Scientist: The target is urease subunit gamma from Acinetobacter baylyi: MELNPTEKDKMLIFTAGLVAERRKARGLKLNYPEAVAFISAALLEGARDGMSVAELMHYGTTLLSKSDVMDGVAEMIAEVQVEATFPDGSKLVTVHQPIV

The starting design is a 93-residue minibinder: QSFVDQAVDAQREVLEKMGYPFKIYRLEDGGALVVVYLDYEDENPENPEVEVFPILLNRVAEKPMTFNVTGMSDEEIFQRALARYEEIKRENQ

Predicted structure:
């Protein structure tokens, strides 16, 4: 069995997101790629749990505060975008200014 | 190329890109263990941890395990990770 590129990308987000989640749980501040992965993984999980695009766009802004990330990371992340699978098909979810 | 090969390659790619130290163990049944060292910024962490991603023949385990590795050799870390892998296999039989 071979993974197509979309399945491979989701596996990468899954791994990076779980590592970032554990580091955050230990009280460590996340760097730029870790923060992106954390939010991205949460959006993918939320879509699989039945959240709508609109719900995810709000949810994505509730996940990390400035204190959760290294200095400057919040301002570096203008948006996070994932292609998520919903019961009615795949859709893009874009979360603008996710860390405030 | 098998599922395990592809999953290992994907995990190696992201871990290398993010700069995490890791080790990969190929198992006799064809599965794998990816061990990620969570303290990449600290040369001498007081409470070092690893996160282990078991790769079964047809899927990556949904929940990685984490544990403190203070004073543990590579072999001890591997054996602890292997024990969890074997537990997951029994639960799915």
């Amino acid at each position: 069995m071979e993974l197509n590129p979309t399945e491979k990308d989701k596996m990468l987000i899954f791994t990076a997101g779980l590592v970032a989640e554990r580091r955050k749980a230990r009280g460590l501040k996340l760097n730029y790629p870790e923060a992106v992965a954390f939010i991205s993984a949460a959006l993918l999980e939320g879509a699989r749990d039945g959240m709508s695009v609109a719900e995810l766009m709000h949810y994505g802004t509730t996940l990390l505060s400035k204190s959760d990330v290294m200095d400057g990371v919040a301002e570096m992340i203008a948006e996070v975008q994932v292609e998520a699978t919903f019961p009615d098909g795949s859709k893009l979810v874009t979360v603008h200014q996710p860390i405030v | 190329q098998s599922f395990v090969d592809q999953a290992v390659d994907a995990q190696r790619e992201v871990l290398e890109k993010m700069g995490y130290p890791f080790k990969i163990y190929r198992l006799e049944d064809g599965g794998a263990l990816v061990v990620v060292y969570l303290d990449y910024e600290d040369e001498n962490p007081e409470n070092p941890e690893v996160e282990v991603f078991p790769i079964l023949l047809n899927r990556v385990a949904e929940k990685p395990m984490t544990f403190n590795v203070t004073g543990m050799s590579d072999e001890e870390i591997f054996q602890r990770a292997l024990a969890r892998y074997e537990e997951i296999k029994r639960e799915n039989q």

Where do they meet?

Colleague: Along a mostly helical face of the target. The binder's first helix lies against target Leu3, Met11, Leu12 and Thr15, and its third strand covers target Leu18 and Val19. Acidic binder residues pair with target Arg22, Arg23 and Arg26. All structures and binding effects here are predictions, so experiments might disagree.

Scientist: Would the binder's Phe22Tyr variant bind better or worse than the starting design, our reference?

Colleague: Neither; it is predicted to bind about the same. This position on the binder's first strand makes no lasting target contact with either ring. Elsewhere, binder Tyr20 gains a hydrogen bond to target Arg23, while binder Tyr40 loses those to target Asn31 and Glu34. The mutation is not kept.

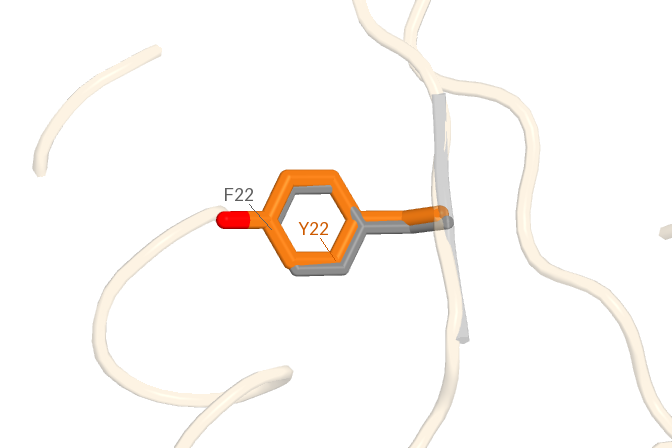
Phe22Tyr, with the old side chain gray and the new one orange; target residues, blue in close-ups, are too distant to appear. The close-ups each come from a single predicted structure, whose polar contacts are dashed; the text follows the consensus of the predictions, so the two can differ.

Scientist: Tighter or looser binding after Ala10Val?

Colleague: Tighter, by prediction. Alanine in the binder's first helix touches only target Lys8, whereas valine also reaches target Met11 and Leu12. The added nonpolar contact probably outweighs the loss of binder Glu13's salt bridge to target Lys8. This variant becomes the reference.

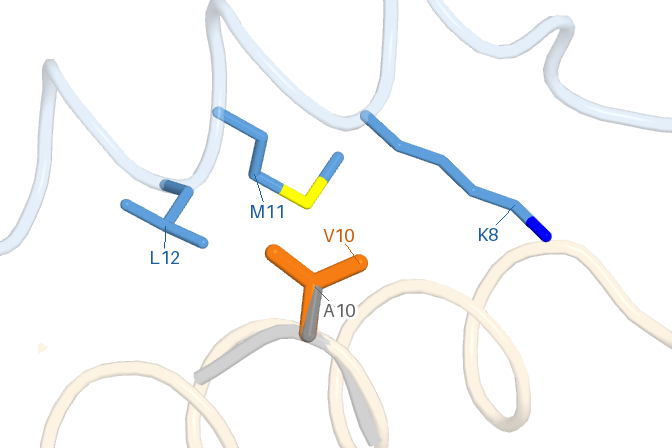
Ala10Val beside target Lys8, Met11 and Leu12.

Scientist: Is Gln11Met affinity-enhancing, affinity-reducing or affinity-neutral?

Colleague: Affinity-reducing, in the model. The glutamine, also in the first helix, hydrogen-bonds to target Thr15. Methionine still rests against that threonine but loses the bond, and binder Val14 loses its contact there too. Either loss could contribute, and the reference stands.

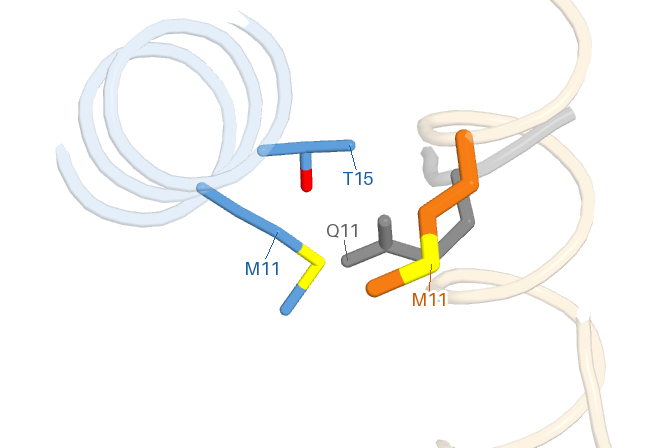
Gln11Met beside target Met11 and Thr15.

Scientist: Does Gln11Ile retain, exceed or fall short of the reference's binding?

Colleague: It is predicted to fall short. Isoleucine touches target Thr15 but its side chain cannot hydrogen-bond. Binder Val14 again leaves that threonine, and binder Glu49 loses its salt bridge to target Arg26. In this setting nothing seems to repay those losses, so glutamine stays.

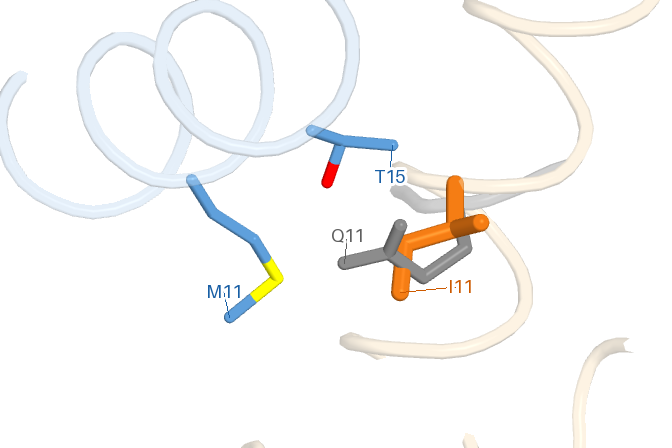
Gln11Ile beside target Met11 and Thr15.

Scientist: Would the Glu41Asp variant bind better or worse than the reference?

Colleague: Far worse, as computed. The glutamate sits in a binder loop and forms a salt bridge with target Arg23. Aspartate offers the same charge with less reach, but this variant cannot be placed reliably on the target, so no contacts explain the drop. It is discarded.

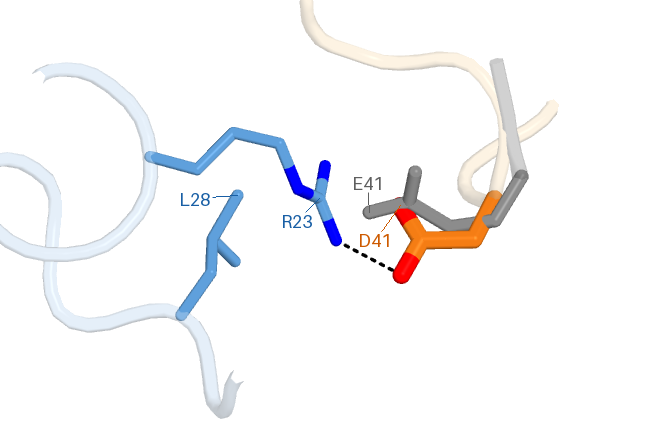
Glu41Asp with target Arg23 and Leu28.

Scientist: Tighter or looser after Glu51Leu?

Colleague: Neither, really, in the prediction. The glutamate on the binder's third strand only grazes target Leu18, Val19 and Arg22. Leucine settles against target Leu18 and Val19, a sensible hydrophobic match, but binder Met18 parts from target Pro33 and binder Tyr40 from target Arg23. Gains and losses may cancel, and the reference is unchanged.

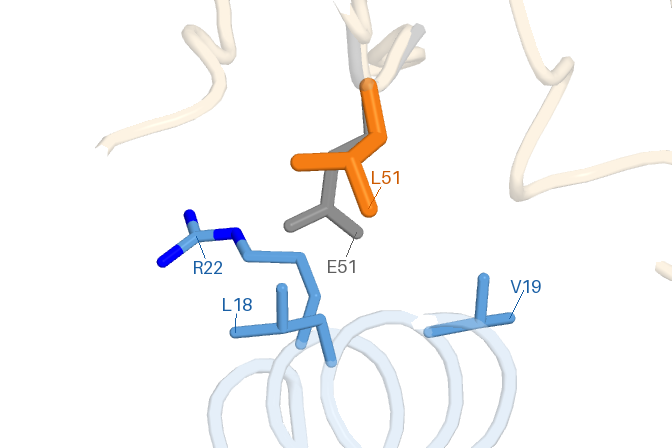
Glu51Leu with target Leu18, Val19 and Arg22.

Scientist: How would you categorise the effect on affinity of Phe3Tyr, Val14Ala, Glu41Asp and Glu51Met together?

Colleague: Predicted to be affinity-enhancing. Binder Met51 lies against target Leu18, Val19 and Arg22, which glutamate hardly reached. In the first helix, binder Tyr3 keeps target Leu3 but gives up target Met1 and Met11, while binder Ala14 holds valine's contacts with target Leu12 and Thr15. Binder Asp41 preserves the salt bridge to target Arg23, although that mutation fared badly alone.

A flexible, nonpolar methionine plausibly suits its patch, but no single mutation can take the credit. All four enter the reference.

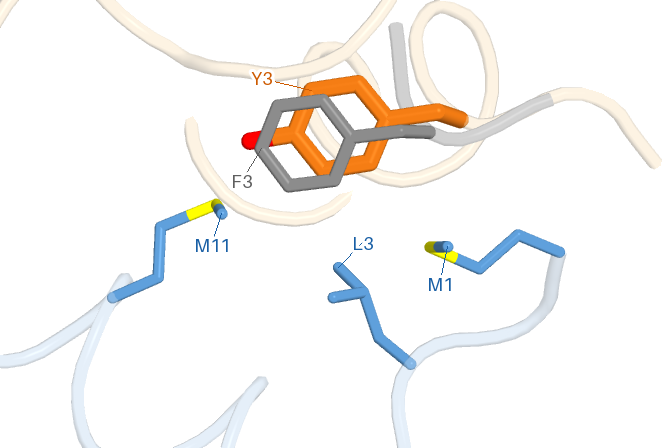
Phe3Tyr with target Met1, Leu3 and Met11.

Scientist: Does a variant with Tyr3Phe, Val10Ala, Ala14Val and Asp41Glu retain, exceed or fall short of that binding?

Colleague: It falls short in the model. Binder Phe3 touches target Met1 in place of Leu3, and binder Ala10 keeps target Lys8 but loses target Met11 and Leu12. Binder Val14 and Glu41 keep their predecessors' partners. Binder Ala7 and Val60 also leave target Met11, so poorer coverage of that methionine is a possible cause, consistent with Ala10Val. None of these reversions is kept.

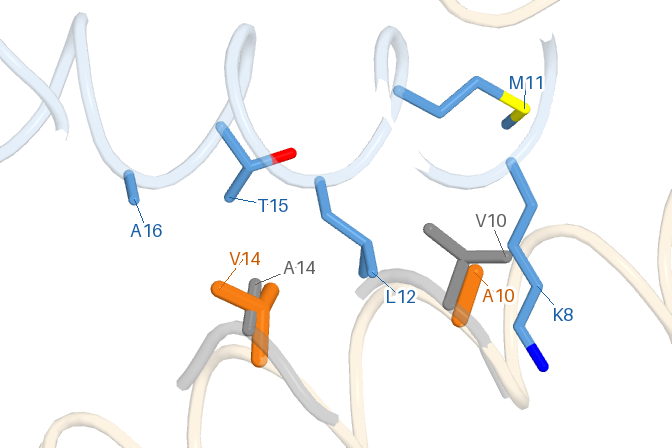
Ala14Val and Val10Ala with target Lys8, Met11, Leu12, Thr15 and Ala16.

Scientist: Would a variant carrying Gln6Leu, Glu13Met, Met18Ile and Leu38Glu bind the target better or worse than the reference?

Colleague: Far worse, by prediction. In the reference's first helix, Gln6 hydrogen-bonds to the backbone of target Met1 and Leu3, Glu13 touches target Leu12, and Met18 meets target Ala16, Pro33 and Glu34. Binder Leu38, in a loop, leans on target Arg22.

Leucine could not make glutamine's side-chain hydrogen bonds, but the variant has no trustworthy bound arrangement, so blame cannot be assigned. The reference stands.

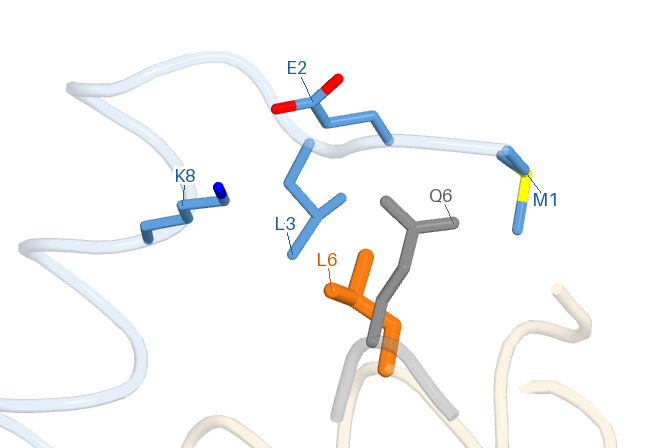
Gln6Leu with target Met1, Glu2, Leu3 and Lys8.

Scientist: Tighter or looser after Val10Ile?

Colleague: Neither, really, as modelled. Isoleucine meets the same target residues as valine: Lys8, Met11 and Leu12. Valine apparently already spans that patch, leaving little for an extra carbon to add. Valine stays.

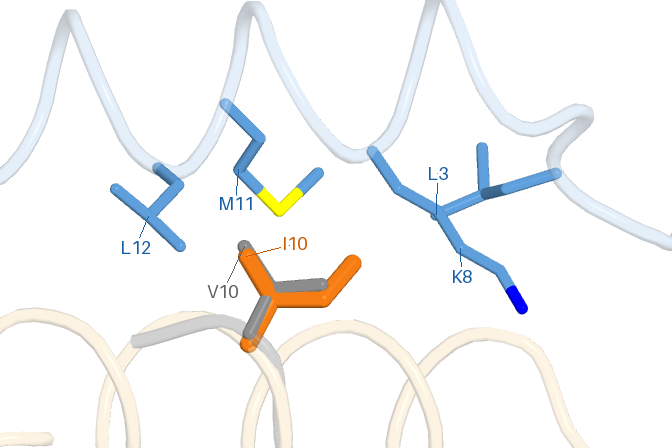
Val10Ile with target Leu3, Lys8, Met11 and Leu12.

Scientist: Is Lys17Val affinity-enhancing, affinity-reducing or affinity-neutral?

Colleague: Affinity-neutral, by prediction. The lysine, late in the binder's first helix, just brushes target Leu12, and valine finds no persistent partner. The position seems peripheral, and the mutation is not carried forward.

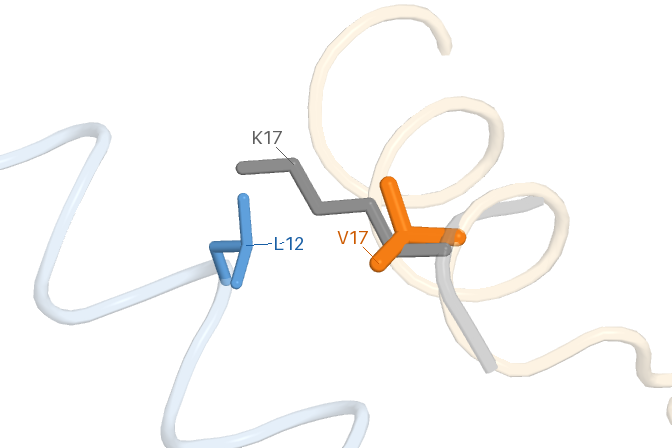
Lys17Val near target Leu12.

Scientist: Does Met51Trp retain, exceed or fall short of the reference's binding?

Colleague: It is predicted to fall far short. Methionine fits against target Leu18, Val19 and Arg22, whereas with tryptophan no dependable complex emerges. The large, rigid ring may not fit between the binder's strand and the target's helix. Methionine stays.

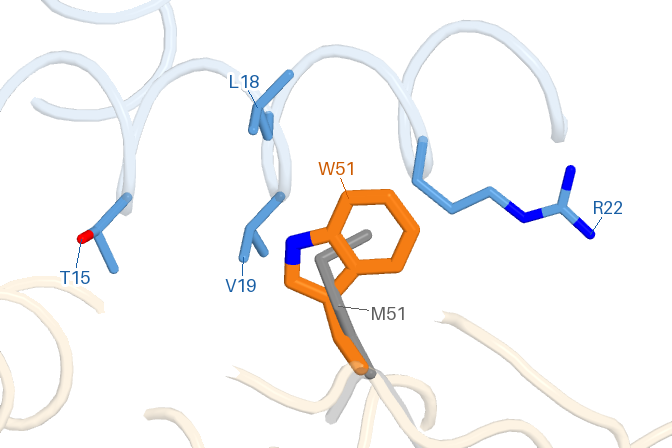
Met51Trp with target Thr15, Leu18, Val19 and Arg22.

Scientist: Would a variant with Tyr3Phe, Ala14Tyr, Glu49Gln and Phe53Ile bind better or worse?

Colleague: Far worse than the reference, in the model. Binder Phe3 adds target Met1 and Met11 to its contacts, and binder Tyr14 keeps target Leu12 but trades target Thr15 for Ala16. On the third strand, binder Gln49 still touches target Arg26 but, being uncharged, loses the salt bridges to target Arg22 and Arg26. Binder Ile53 only skims target Thr15, where phenylalanine covered target Thr15, Leu18 and Val19.

The strand's losses look the likeliest cause, though they are not tested separately. The set is dropped.

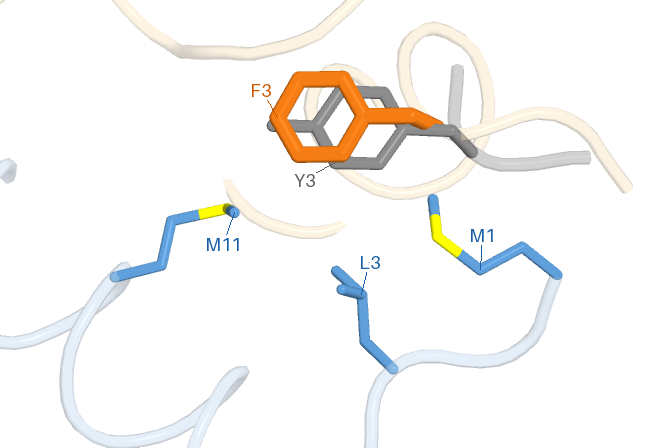
Tyr3Phe with target Met1, Leu3 and Met11.

Scientist: Tighter or looser after Met18Tyr?

Colleague: Looser, as computed. Tyrosine keeps methionine's contacts with target Ala16 and Pro33 but exchanges target Glu34 for Ala37. Nearer the start of the helix, binder Gln6 loses its packing against target Leu3, and binder Ala7 leaves target Met11. The bulkier ring may disturb how the helix sits, and it is not kept.

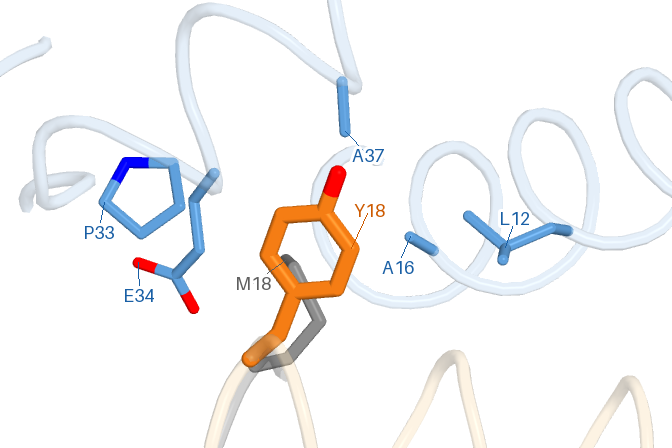
Met18Tyr with target Leu12, Ala16, Pro33, Glu34 and Ala37.

Scientist: How would you categorise Met51Gly?

Colleague: Affinity-reducing, by prediction. With no side chain, glycine retains only a faint contact with target Leu18 and none with target Val19 or Arg22. The binder shifts, its Tyr3 gaining a hydrogen bond to target Glu7 and its Gln6 losing the one to target Met1. This suggests that a side chain here helps seat the binder, though glycine may also loosen the strand. The reference stands.

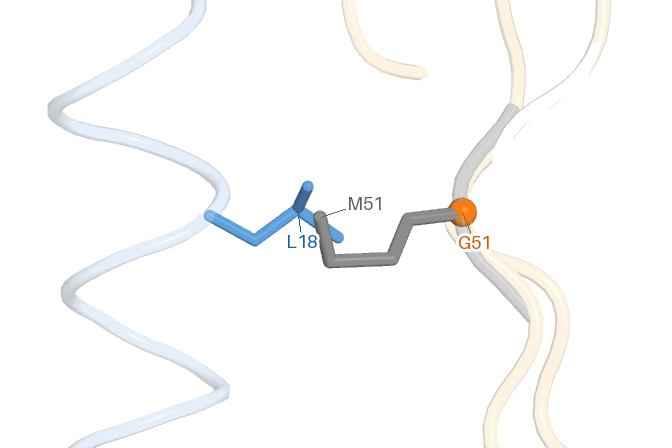
Met51Gly near target Leu18, with the old binder laid onto the new pose.

Scientist: Does the combination of Gln11Tyr, Met18Tyr, Tyr20His and Met51Glu retain, exceed or fall short of the reference's binding?

Colleague: It falls far short in the prediction. The reference's Tyr20, in a loop, contacts target Val19 and Arg23 and hydrogen-bonds to target Glu34. The variant also replaces the glutamine bonded to target Thr15 and the methionines beside target Pro33 and Leu18. Its placement is too uncertain to read new contacts. Met18Tyr is unfavorable alone, but its share here is unknown. Nothing is kept.

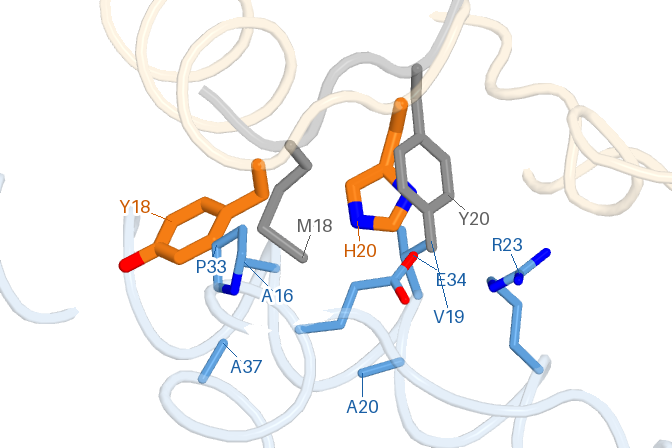
Met18Tyr and Tyr20His with target Ala16, Val19, Ala20, Arg23, Pro33, Glu34 and Ala37.

Scientist: Would Gln11Ile, made on the present reference, bind better or worse?

Colleague: Better, by prediction, and it is kept. Isoleucine gives up the hydrogen bond to target Thr15 but stays against it and now reaches target Met11 too. The same mutation was unfavorable before Phe3Tyr, Val14Ala, Glu41Asp and Glu51Met arrived. Perhaps the smaller binder Ala14, a helical turn away, lets isoleucine settle, although no variant isolates that pairing.

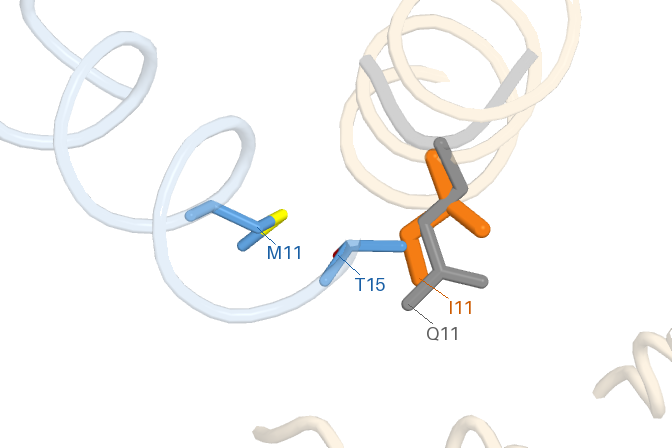
Gln11Ile with target Met11 and Thr15.

Scientist: Which design comes out best overall?

Colleague: That variant, with this sequence: QSYVDQAVDVIREALEKMGYPFKIYRLEDGGALVVVYLDYDDENPENPEVMVFPILLNRVAEKPMTFNVTGMSDEEIFQRALARYEEIKRENQ

It carries Phe3Tyr, Ala10Val, Gln11Ile, Val14Ala, Glu41Asp and Glu51Met. It is predicted to bind far better than the start, with moderate confidence in the modelled interface.

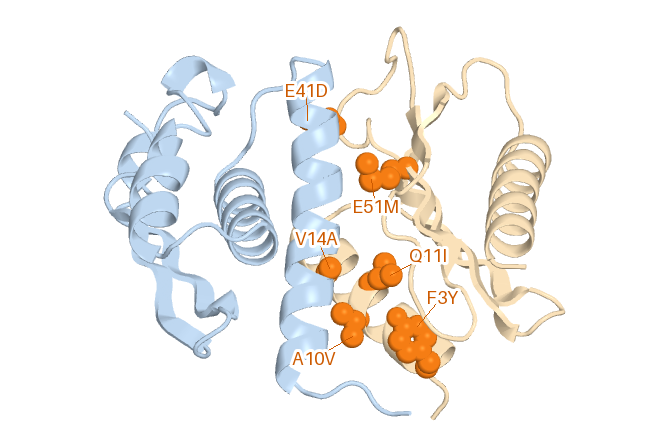
The final complex, with the target pale blue, the binder pale orange and side chains that differ from the start as orange spheres.

Scientist: So what does this target want from a binder?

Colleague: The predictions favor compact nonpolar side chains along the binder's first helix, facing target Met11, Leu12 and Thr15. That means valine or isoleucine at binder position 10, and isoleucine at 11 in the background that includes Ala14. Over target Leu18 and Val19, the favored designs place binder Met51 and Phe53.

Around that core they keep acidic binder residues at 39, 41 and 49 for target Arg22, Arg23 and Arg26. They also keep binder Gln6 bonded to the target's N-terminal backbone and binder Tyr20 to target Glu34. Support for these polar contacts, and for binder Phe53, comes mostly from the structures and grouped mutations.

The predictions argue against tryptophan or glycine at binder position 51 and tyrosine at 18. They also caution against judging a mutation in only one setting, since Gln11Ile and Glu41Asp each lower predicted binding in an earlier design, yet both belong to the best one.